User: The target is CutA, the divalent-cation tolerance protein, and the binder is a nanobody.

Target sequence: MYSVALITCPNSTVAETIADTLVNRKLAACVNIIPSIKSVYVWEGKVEKSDELLLMAKTQSKLVPSLTEVVKEIHPYECPEIISLNIEGGYPPYLKWIMDSTS

Starting nanobody: EVQLVESGGGLVQAGGSLRLFCAASGFTSSLYLTAWLRQAPGKRREWVAMITRHGVTFYADSVKDRFTISRDNAKNTVSLQMNSLKPEDTAIYFCAASPEGSFGPNEHYAHWGQGTQVTVSS

Structure prediction before any mutation:
Amino acid sequence: MYSVALITCPNSTVAETIADTLVNRKLAACVNIIPSIKSVYVWEGKVEKSDELLLMAKTQSKLVPSLTEVVKEIHPYECPEIISLNIEGGYPPYLKWIMDSTS
Amino acid sequence: EVQLVESGGGLVQAGGSLRLFCAASGFTSSLYLTAWLRQAPGKRREWVAMITRHGVTFYADSVKDRFTISRDNAKNTVSLQMNSLKPEDTAIYFCAASPEGSFGPNEHYAHWGQGTQVTVSS
């Protein structure tokens, strides 16, 4: 029904561009921008650390594929992190607002 | 091996313009993201502009609306048009690129040019 799409970005300019695009195209009702995260991962046999931003996009689950395609077209990473979590429940007027804002 | 060579740097008065060029050679079809970065004396290297394989562009706030990044695939060049230059834009400018096959925030550009000096006098 509803999902949170999690998207990581290399800087605030990319994060704001993606957030604006998703809201303007009604692919997300709201995008939270978490301005400072540390990403830790193994790349080519070494532990790497990167400073990034995290987007939390609230949307309808059925829109996640379309949201993914739009983000892929503009994101500077070749394979960006775009994953989703189901919203199991919540405050009903807010959930309705997600539907109304993405219709 | 991909090689990047910058050109077009120099001395210019405040308010003036310069165009930088980044010529790529080698197996350039493996590049996904190309960027300009700069390093002012005593400061950390910072990104300035980037252009994706799809032609999408991004700019640091400090240069937005003054600088334009573009790509000419026929010449394997990326350029940076710099208008309304300020003394604060004085730096060594580097062209850098990420290879195809990268996942997520792969922490650095794999290919770098040697840099070209831009000096903006007041």

Where does it sit on CutA?

Advisor: It covers the target loop from His75 to Cys79, flanked by helix residues Thr13, Val14, Thr17 and Ile74 and strand residues Tyr41, Trp43 and Glu52. All structures and binding outcomes here are computed, not measured. Numbering runs sequentially along each chain, with no antibody scheme.

User: In CDR2, Phe58 rests on the target's Thr13, Val14, Thr17 and Pro76. Would F58W strengthen the grip?

Advisor: No, the predicted grip weakens. Trp58 keeps those contacts and adds packing and a hydrogen bond to the backbone of target Ile74. However, the binder's Leu33, Val56 and Tyr59 lose contacts, suggesting that the larger ring displaces its surroundings.

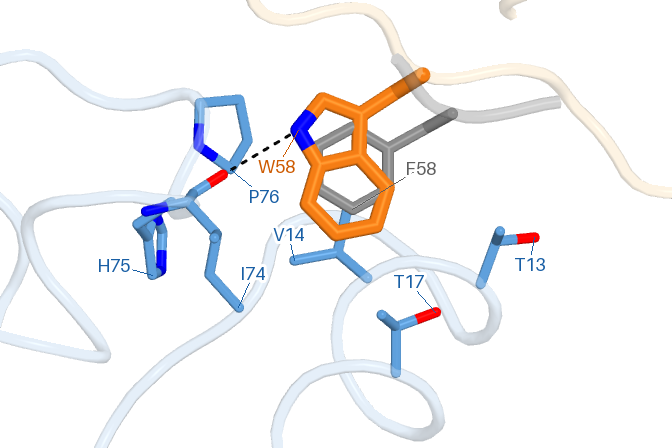
F58W beside Thr13, Val14, Thr17, Ile74 and Pro76, with the old side chain gray, the new one orange and target residues blue. In every panel, a dashed line is a polar contact in that particular model; the text counts only contacts that most of the models share.

User: Tyr32 in CDR1 touches target Tyr77 and Glu78, and Thr52 in CDR2 touches target Pro76. Can Y32N+T52Q out-bind the starting design?

Advisor: No, it is predicted to fall far short. The candidate has no reliable placement on CutA, so contacts cannot explain the loss or divide the blame.

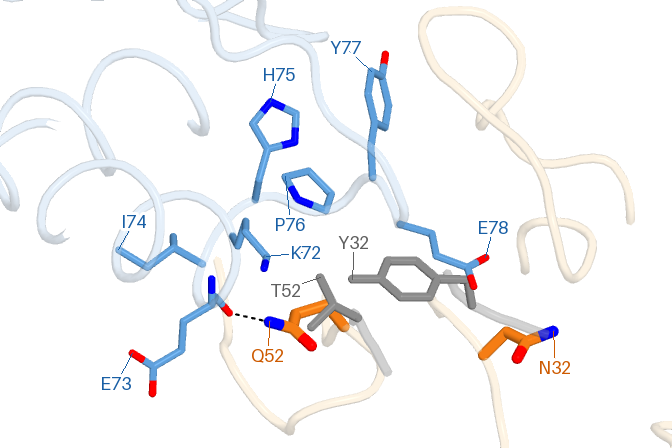
Y32N+T52Q along the target stretch from Lys72 to Glu78.

User: Pro105 in CDR3 lies against target Tyr41, Ser50, Glu52 and Tyr77, its backbone bonding to Tyr41. Pairing a mutation there with one at helix-facing Phe58, classify binding for F58Y+P105F as increased, decreased or unchanged.

Advisor: Increased, by prediction, and both mutations carry forward. Tyr58 keeps the old packing and hydrogen-bonds to the backbone of target Ile74, with less bulk than tryptophan. Phe105 meets target Tyr41, Trp43 and Cys79, while the binder's Phe103 and Gly104 gain backbone bonds to Glu78. Either mutation could be responsible.

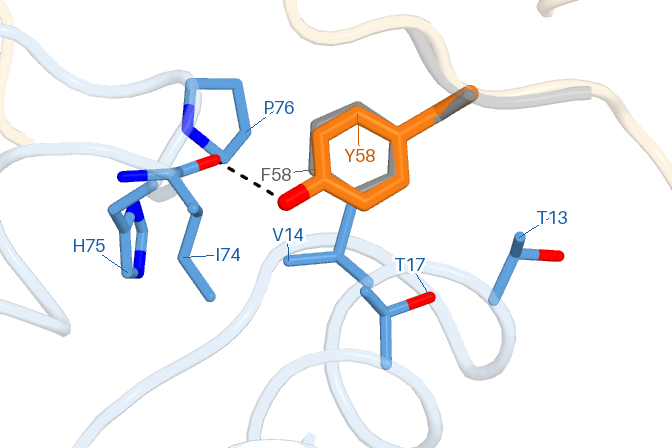
F58Y among target Thr13, Val14, Thr17, Ile74 and Pro76.

User: Beside Tyr58 and its bond to target Ile74, the binder's Tyr59 bonds through its backbone to target Thr13. Does Y58H+Y59P weaken or strengthen binding?

Advisor: It weakens predicted binding greatly, leaving no trustworthy pose. Proline lacks a backbone NH and histidine offers a smaller ring, so both could disturb this patch, though that is only inference.

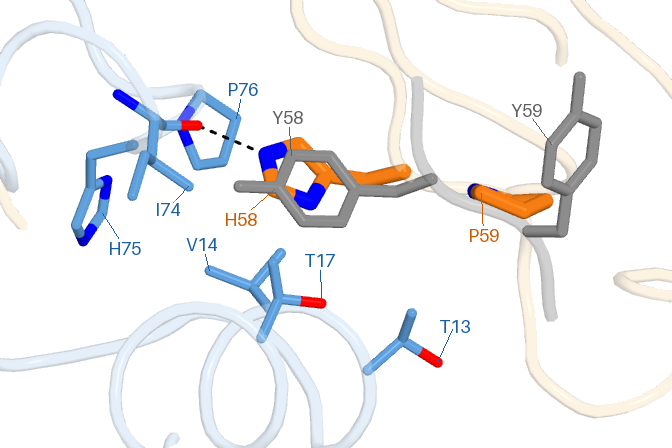
Y58H+Y59P near target Thr13, Val14, Thr17 and Ile74.

User: The binder's Thr52 contacts target Pro76. Would T52I tighten the hold?

Advisor: Yes, modelled binding strengthens, and T52I joins the best design so far. Ile52 reaches target Ile74 as well as Pro76, so a nonpolar side chain probably suits this hydrophobic patch. The binder's Tyr32 also gains contact with Pro76, and its His108 hydrogen-bonds to target Tyr41.

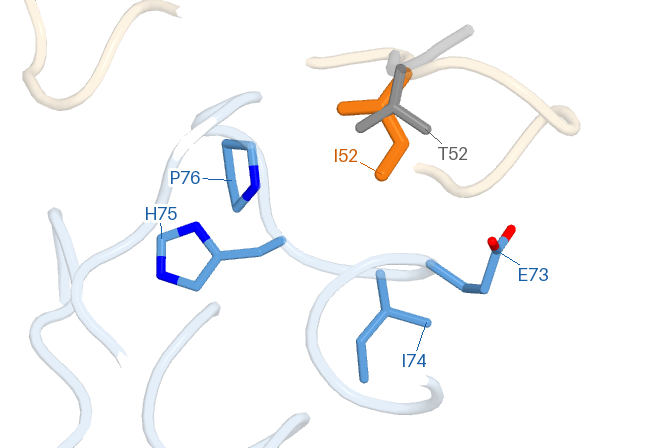
T52I beside target Glu73, Ile74, His75 and Pro76.

User: Phe105 and Asn106 in CDR3 both lean on target Tyr41 and Trp43. Can F105P+N106H out-bind the best design so far?

Advisor: Yes, it is predicted to, and both mutations stay. The restored Pro105 touches target Trp43, while His106 lies against target Tyr41 and Tyr77 and hydrogen-bonds to Glu52. A polar ring plausibly suits these aromatic and acidic neighbours, although this comparison does not separate the mutations.

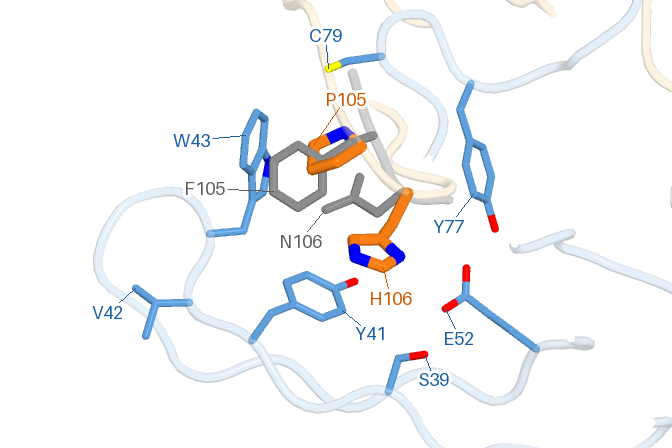
F105P+N106H among target Tyr41, Trp43, Glu52 and Tyr77.

User: The binder's Tyr32 now covers target Pro76, Tyr77 and Glu78 and bonds to the backbones of His75 and Tyr77. Its Pro99 only grazes Glu78. How would you classify Y32N+P99E?

Advisor: Predicted binding is decreased. Asn32 hardly reaches the target loop, Glu99 stays marginal, and the binder's Gly104 loses its bond to Glu78. Losing the aromatic ring is a likely contributor.

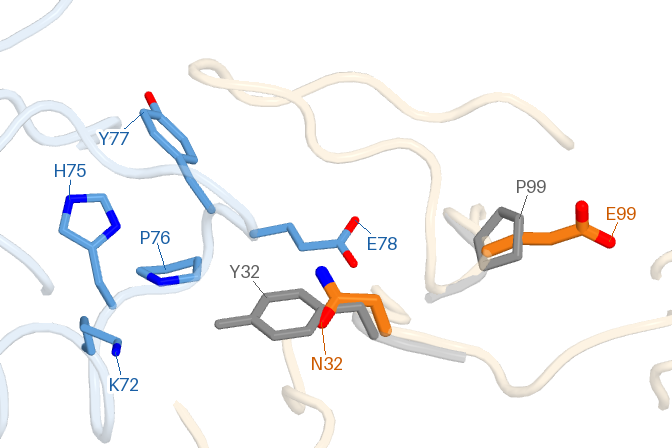
Y32N+P99E near target His75, Pro76, Tyr77 and Glu78.

User: Y32R+S102H replaces that same loop-covering tyrosine, plus a serine whose backbone bonds to target Glu78. Does it weaken or strengthen binding?

Advisor: It weakens computed binding sharply. Arg32 forms a salt bridge with Glu78 and His102 meets target Trp43, but binder positions 101 to 103 lose their backbone bonds to Glu78. The new contacts apparently cannot replace that network.

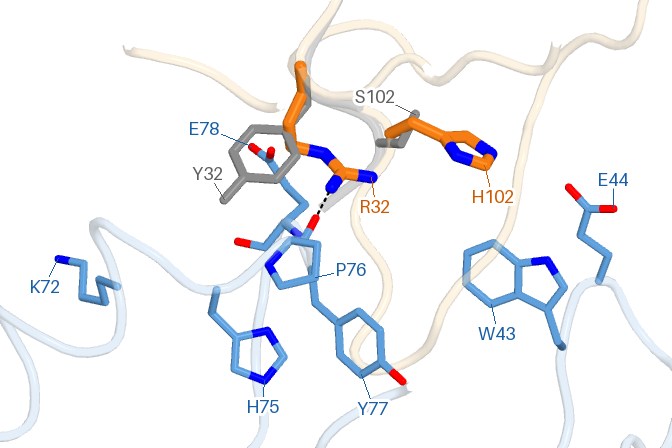
Y32R+S102H with target Trp43, Pro76, Tyr77 and Glu78.

User: The binder's Tyr58 sits on the helical patch, and its Gly104 pairs backbone to backbone with target Glu78 and Cys79. Would Y58N+G104W strengthen the grip?

Advisor: No, the expected grip is far weaker, and no dependable pose emerges. Removing one ring and crowding a close backbone pairing with another could each hurt, but there are no contacts to confirm it.

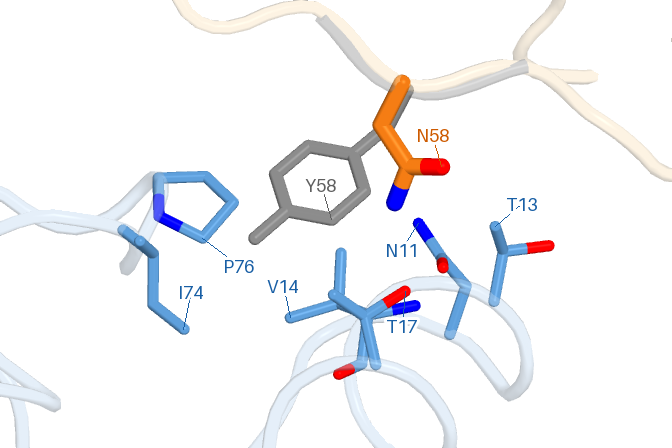
Y58N, laid onto the earlier design's pose, near target Thr13, Val14, Thr17 and Pro76.

User: Next to Tyr32 and its bonds to the target loop, the binder's Leu33 just brushes Pro76. Can Y32H+L33I beat the best design so far?

Advisor: No, it falls far short in the prediction. Ile33 settles against target Pro76, and His32 bonds to that residue's backbone and touches Glu78. Yet the tyrosine's hydrogen bonds are gone, and the binder's Tyr58, Gly104 and Pro105 lose contacts. Histidine may be too short to substitute.

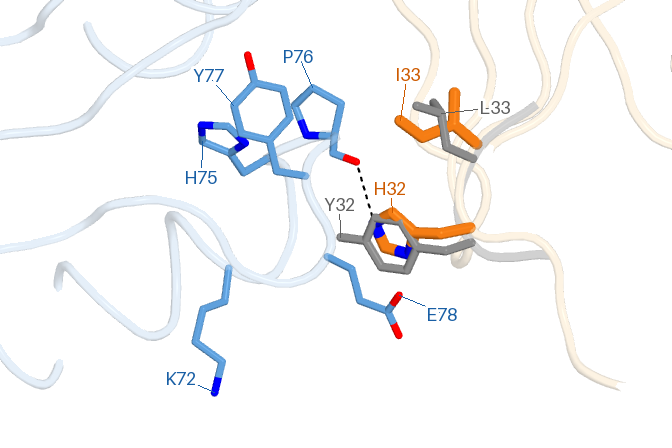
Y32H+L33I beside target His75 through Glu78.

User: The binder's Gly101 bonds through its backbone to target Glu78, which Tyr32 also touches. Is binding increased, decreased or unchanged with Y32D+G101I?

Advisor: Greatly decreased, as modelled. Asp32 puts a negative charge near Glu78, Ile101 scarcely touches it, and the binder's Ser102 and Phe103 lose their bonds to it. Repulsion and a distorted CDR3 are both plausible causes.

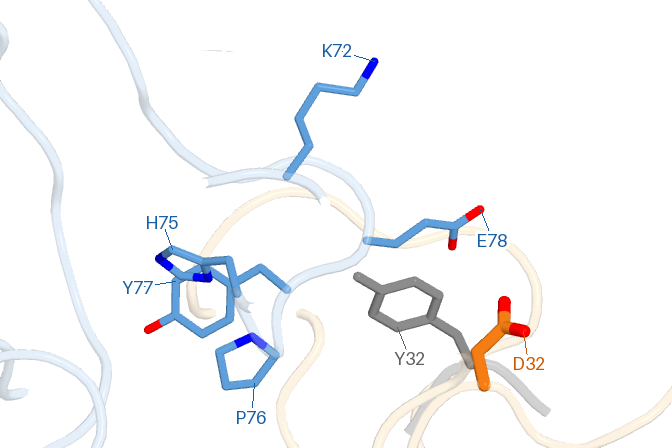
Y32D near target Pro76, Tyr77 and Glu78.

User: Met50 in CDR2 rests on target Pro76. Does M50L+G101M, which also replaces that Glu78-bonded glycine, weaken or strengthen binding?

Advisor: It weakens predicted binding substantially. Leu50 still contacts Pro76, but binder positions 101, 103 and 104 lose their bonds to Glu78. That points toward the glycine replacement without clearing M50L.

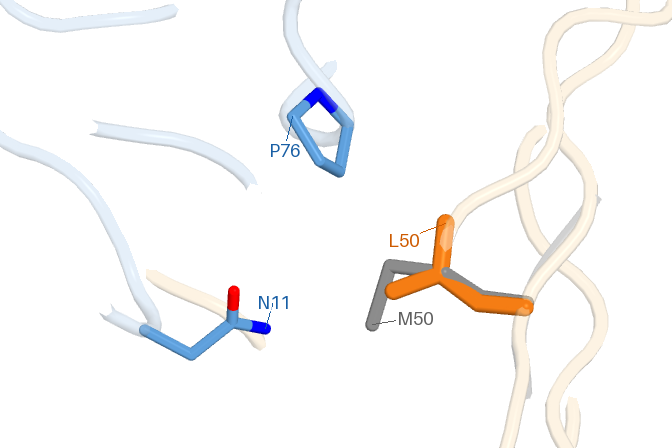
M50L with target Asn11 and Pro76.

User: The binder's His106 contacts target Tyr41, Tyr77 and Glu52, and its Glu107 lies against Pro10 and Tyr77. Would H106N+E107D improve the hold?

Advisor: No, the computed hold weakens. Asn106 bonds to target Tyr41 and touches Trp43, which Asp107 only skims. Neither reaches Glu52, Tyr77 or Pro10, and some backbone bonds to target Thr13 and Glu78 disappear. The smaller side chains may not span this surface.

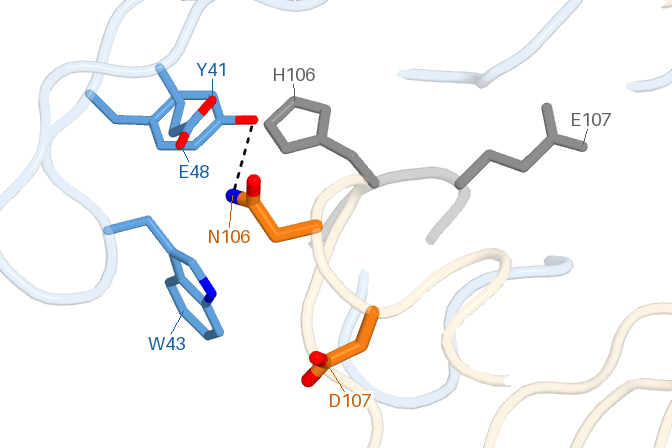
H106N+E107D near target Tyr41, Trp43 and Glu48, with the old binder laid onto the new pose.

User: The binder's Glu100 has little contact with target Glu78, while its Gly104 pairs with the backbone there and at Cys79. Can E100D+G104L out-bind the best design so far?

Advisor: No, its predicted binding is far poorer. Leu104 touches target Tyr41 and Trp43 but gives up the backbone pairing, and Asp100 brings negative charge close to Glu78. Either could be costly.

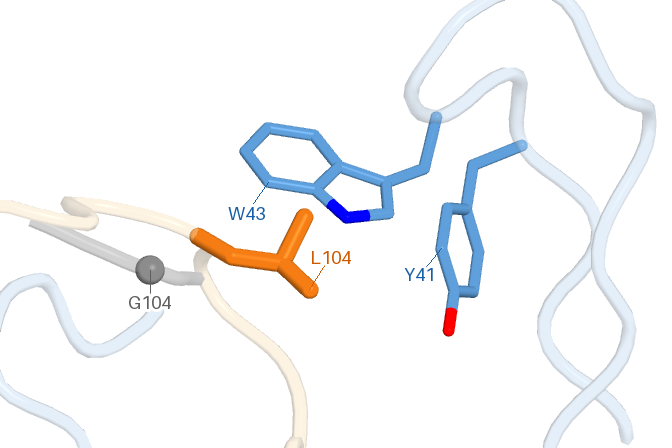
G104L beside target Tyr41 and Trp43.

User: Classify the effect of Y32R alone, replacing the tyrosine bonded to target His75 and Tyr77.

Advisor: Predicted binding is greatly decreased. Arg32 contacts target Tyr77, bonds to Pro76's backbone and forms a salt bridge with Glu78. However, the binder's Ser102 and Phe103 lose their Glu78 bonds, and its Tyr58 leaves Pro76. This mutation is damaging by itself, perhaps because tyrosine helps align the surrounding interface.

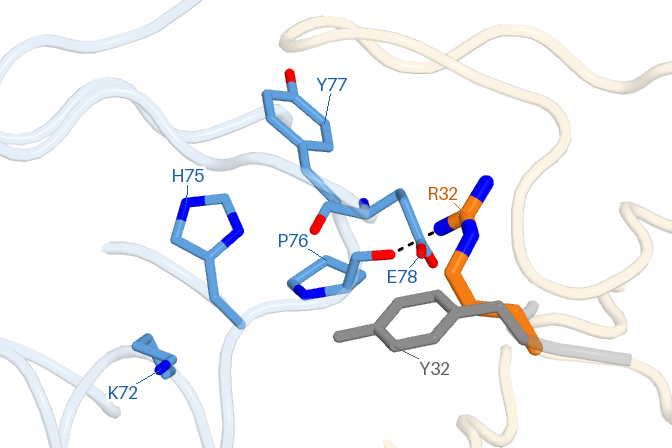
Y32R beside target His75, Pro76, Tyr77 and Glu78.

User: Given Gly104's backbone bonds to target Glu78 and Cys79, does G104P weaken or strengthen binding?

Advisor: Neither; modelled binding is about steady, and glycine stays. Pro104 loses the Glu78 bond but keeps the one to Cys79 and touches target Trp43, which may compensate.

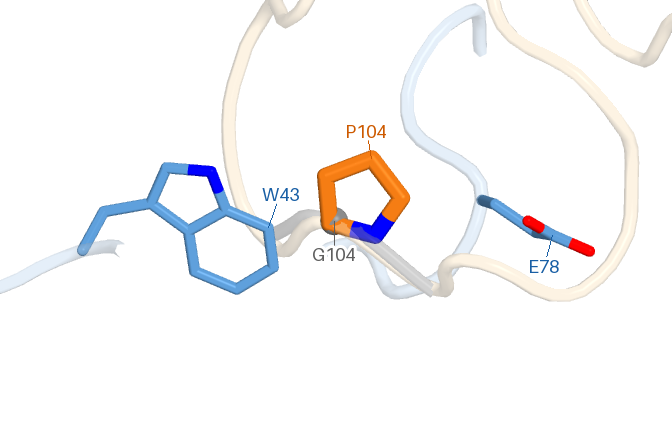
G104P with target Trp43 and Glu78.

User: Which candidate is best overall?

Advisor: The one carrying T52I+F58Y+N106H, with position 105 back at proline. It is predicted to bind far better than the start, with a confidently modelled interface.

Its sequence: EVQLVESGGGLVQAGGSLRLFCAASGFTSSLYLTAWLRQAPGKRREWVAMIIRHGVTYYADSVKDRFTISRDNAKNTVSLQMNSLKPEDTAIYFCAASPEGSFGPHEHYAHWGQGTQVTVSS

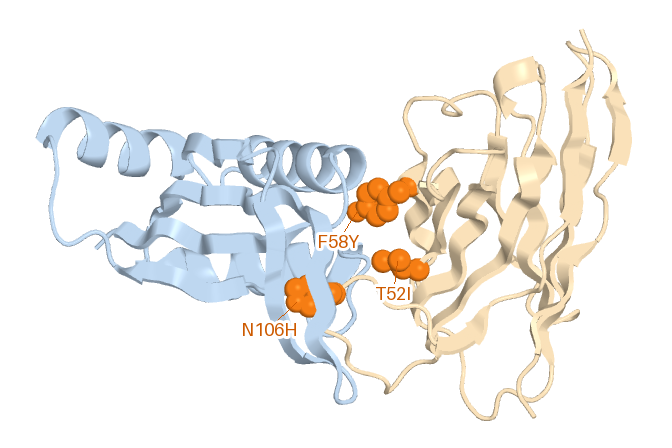
The whole final complex, with CutA pale blue, the nanobody pale orange and side chains that differ from the start as orange spheres.

User: What does this target want from a binder?

Advisor: The predictions favor surrounding CutA's His75 to Cys79 loop. On the binder, that means tyrosine at 32 for packing and hydrogen bonds, nonpolar Met50 and Ile52 against target Pro76, and tyrosine at 58 over the helical patch. Binder residues 101 to 104 hold target Glu78 and Cys79 through their backbone, favoring glycine at 101 and glycine or proline at 104. The binder's Pro105, His106, Glu107 and His108 cover the aromatic surface of target Tyr41, Trp43 and Tyr77, with His106 also bonding to Glu52.

The predictions disfavor tryptophan at 58 and replacing Tyr32, even to gain a salt bridge. Less certainly, since these mutations come in pairs, they argue against small polar residues at 58, proline at 59, bulky side chains at 101 or 104, shorter ones at 106 and 107, and negative charge close to target Glu78.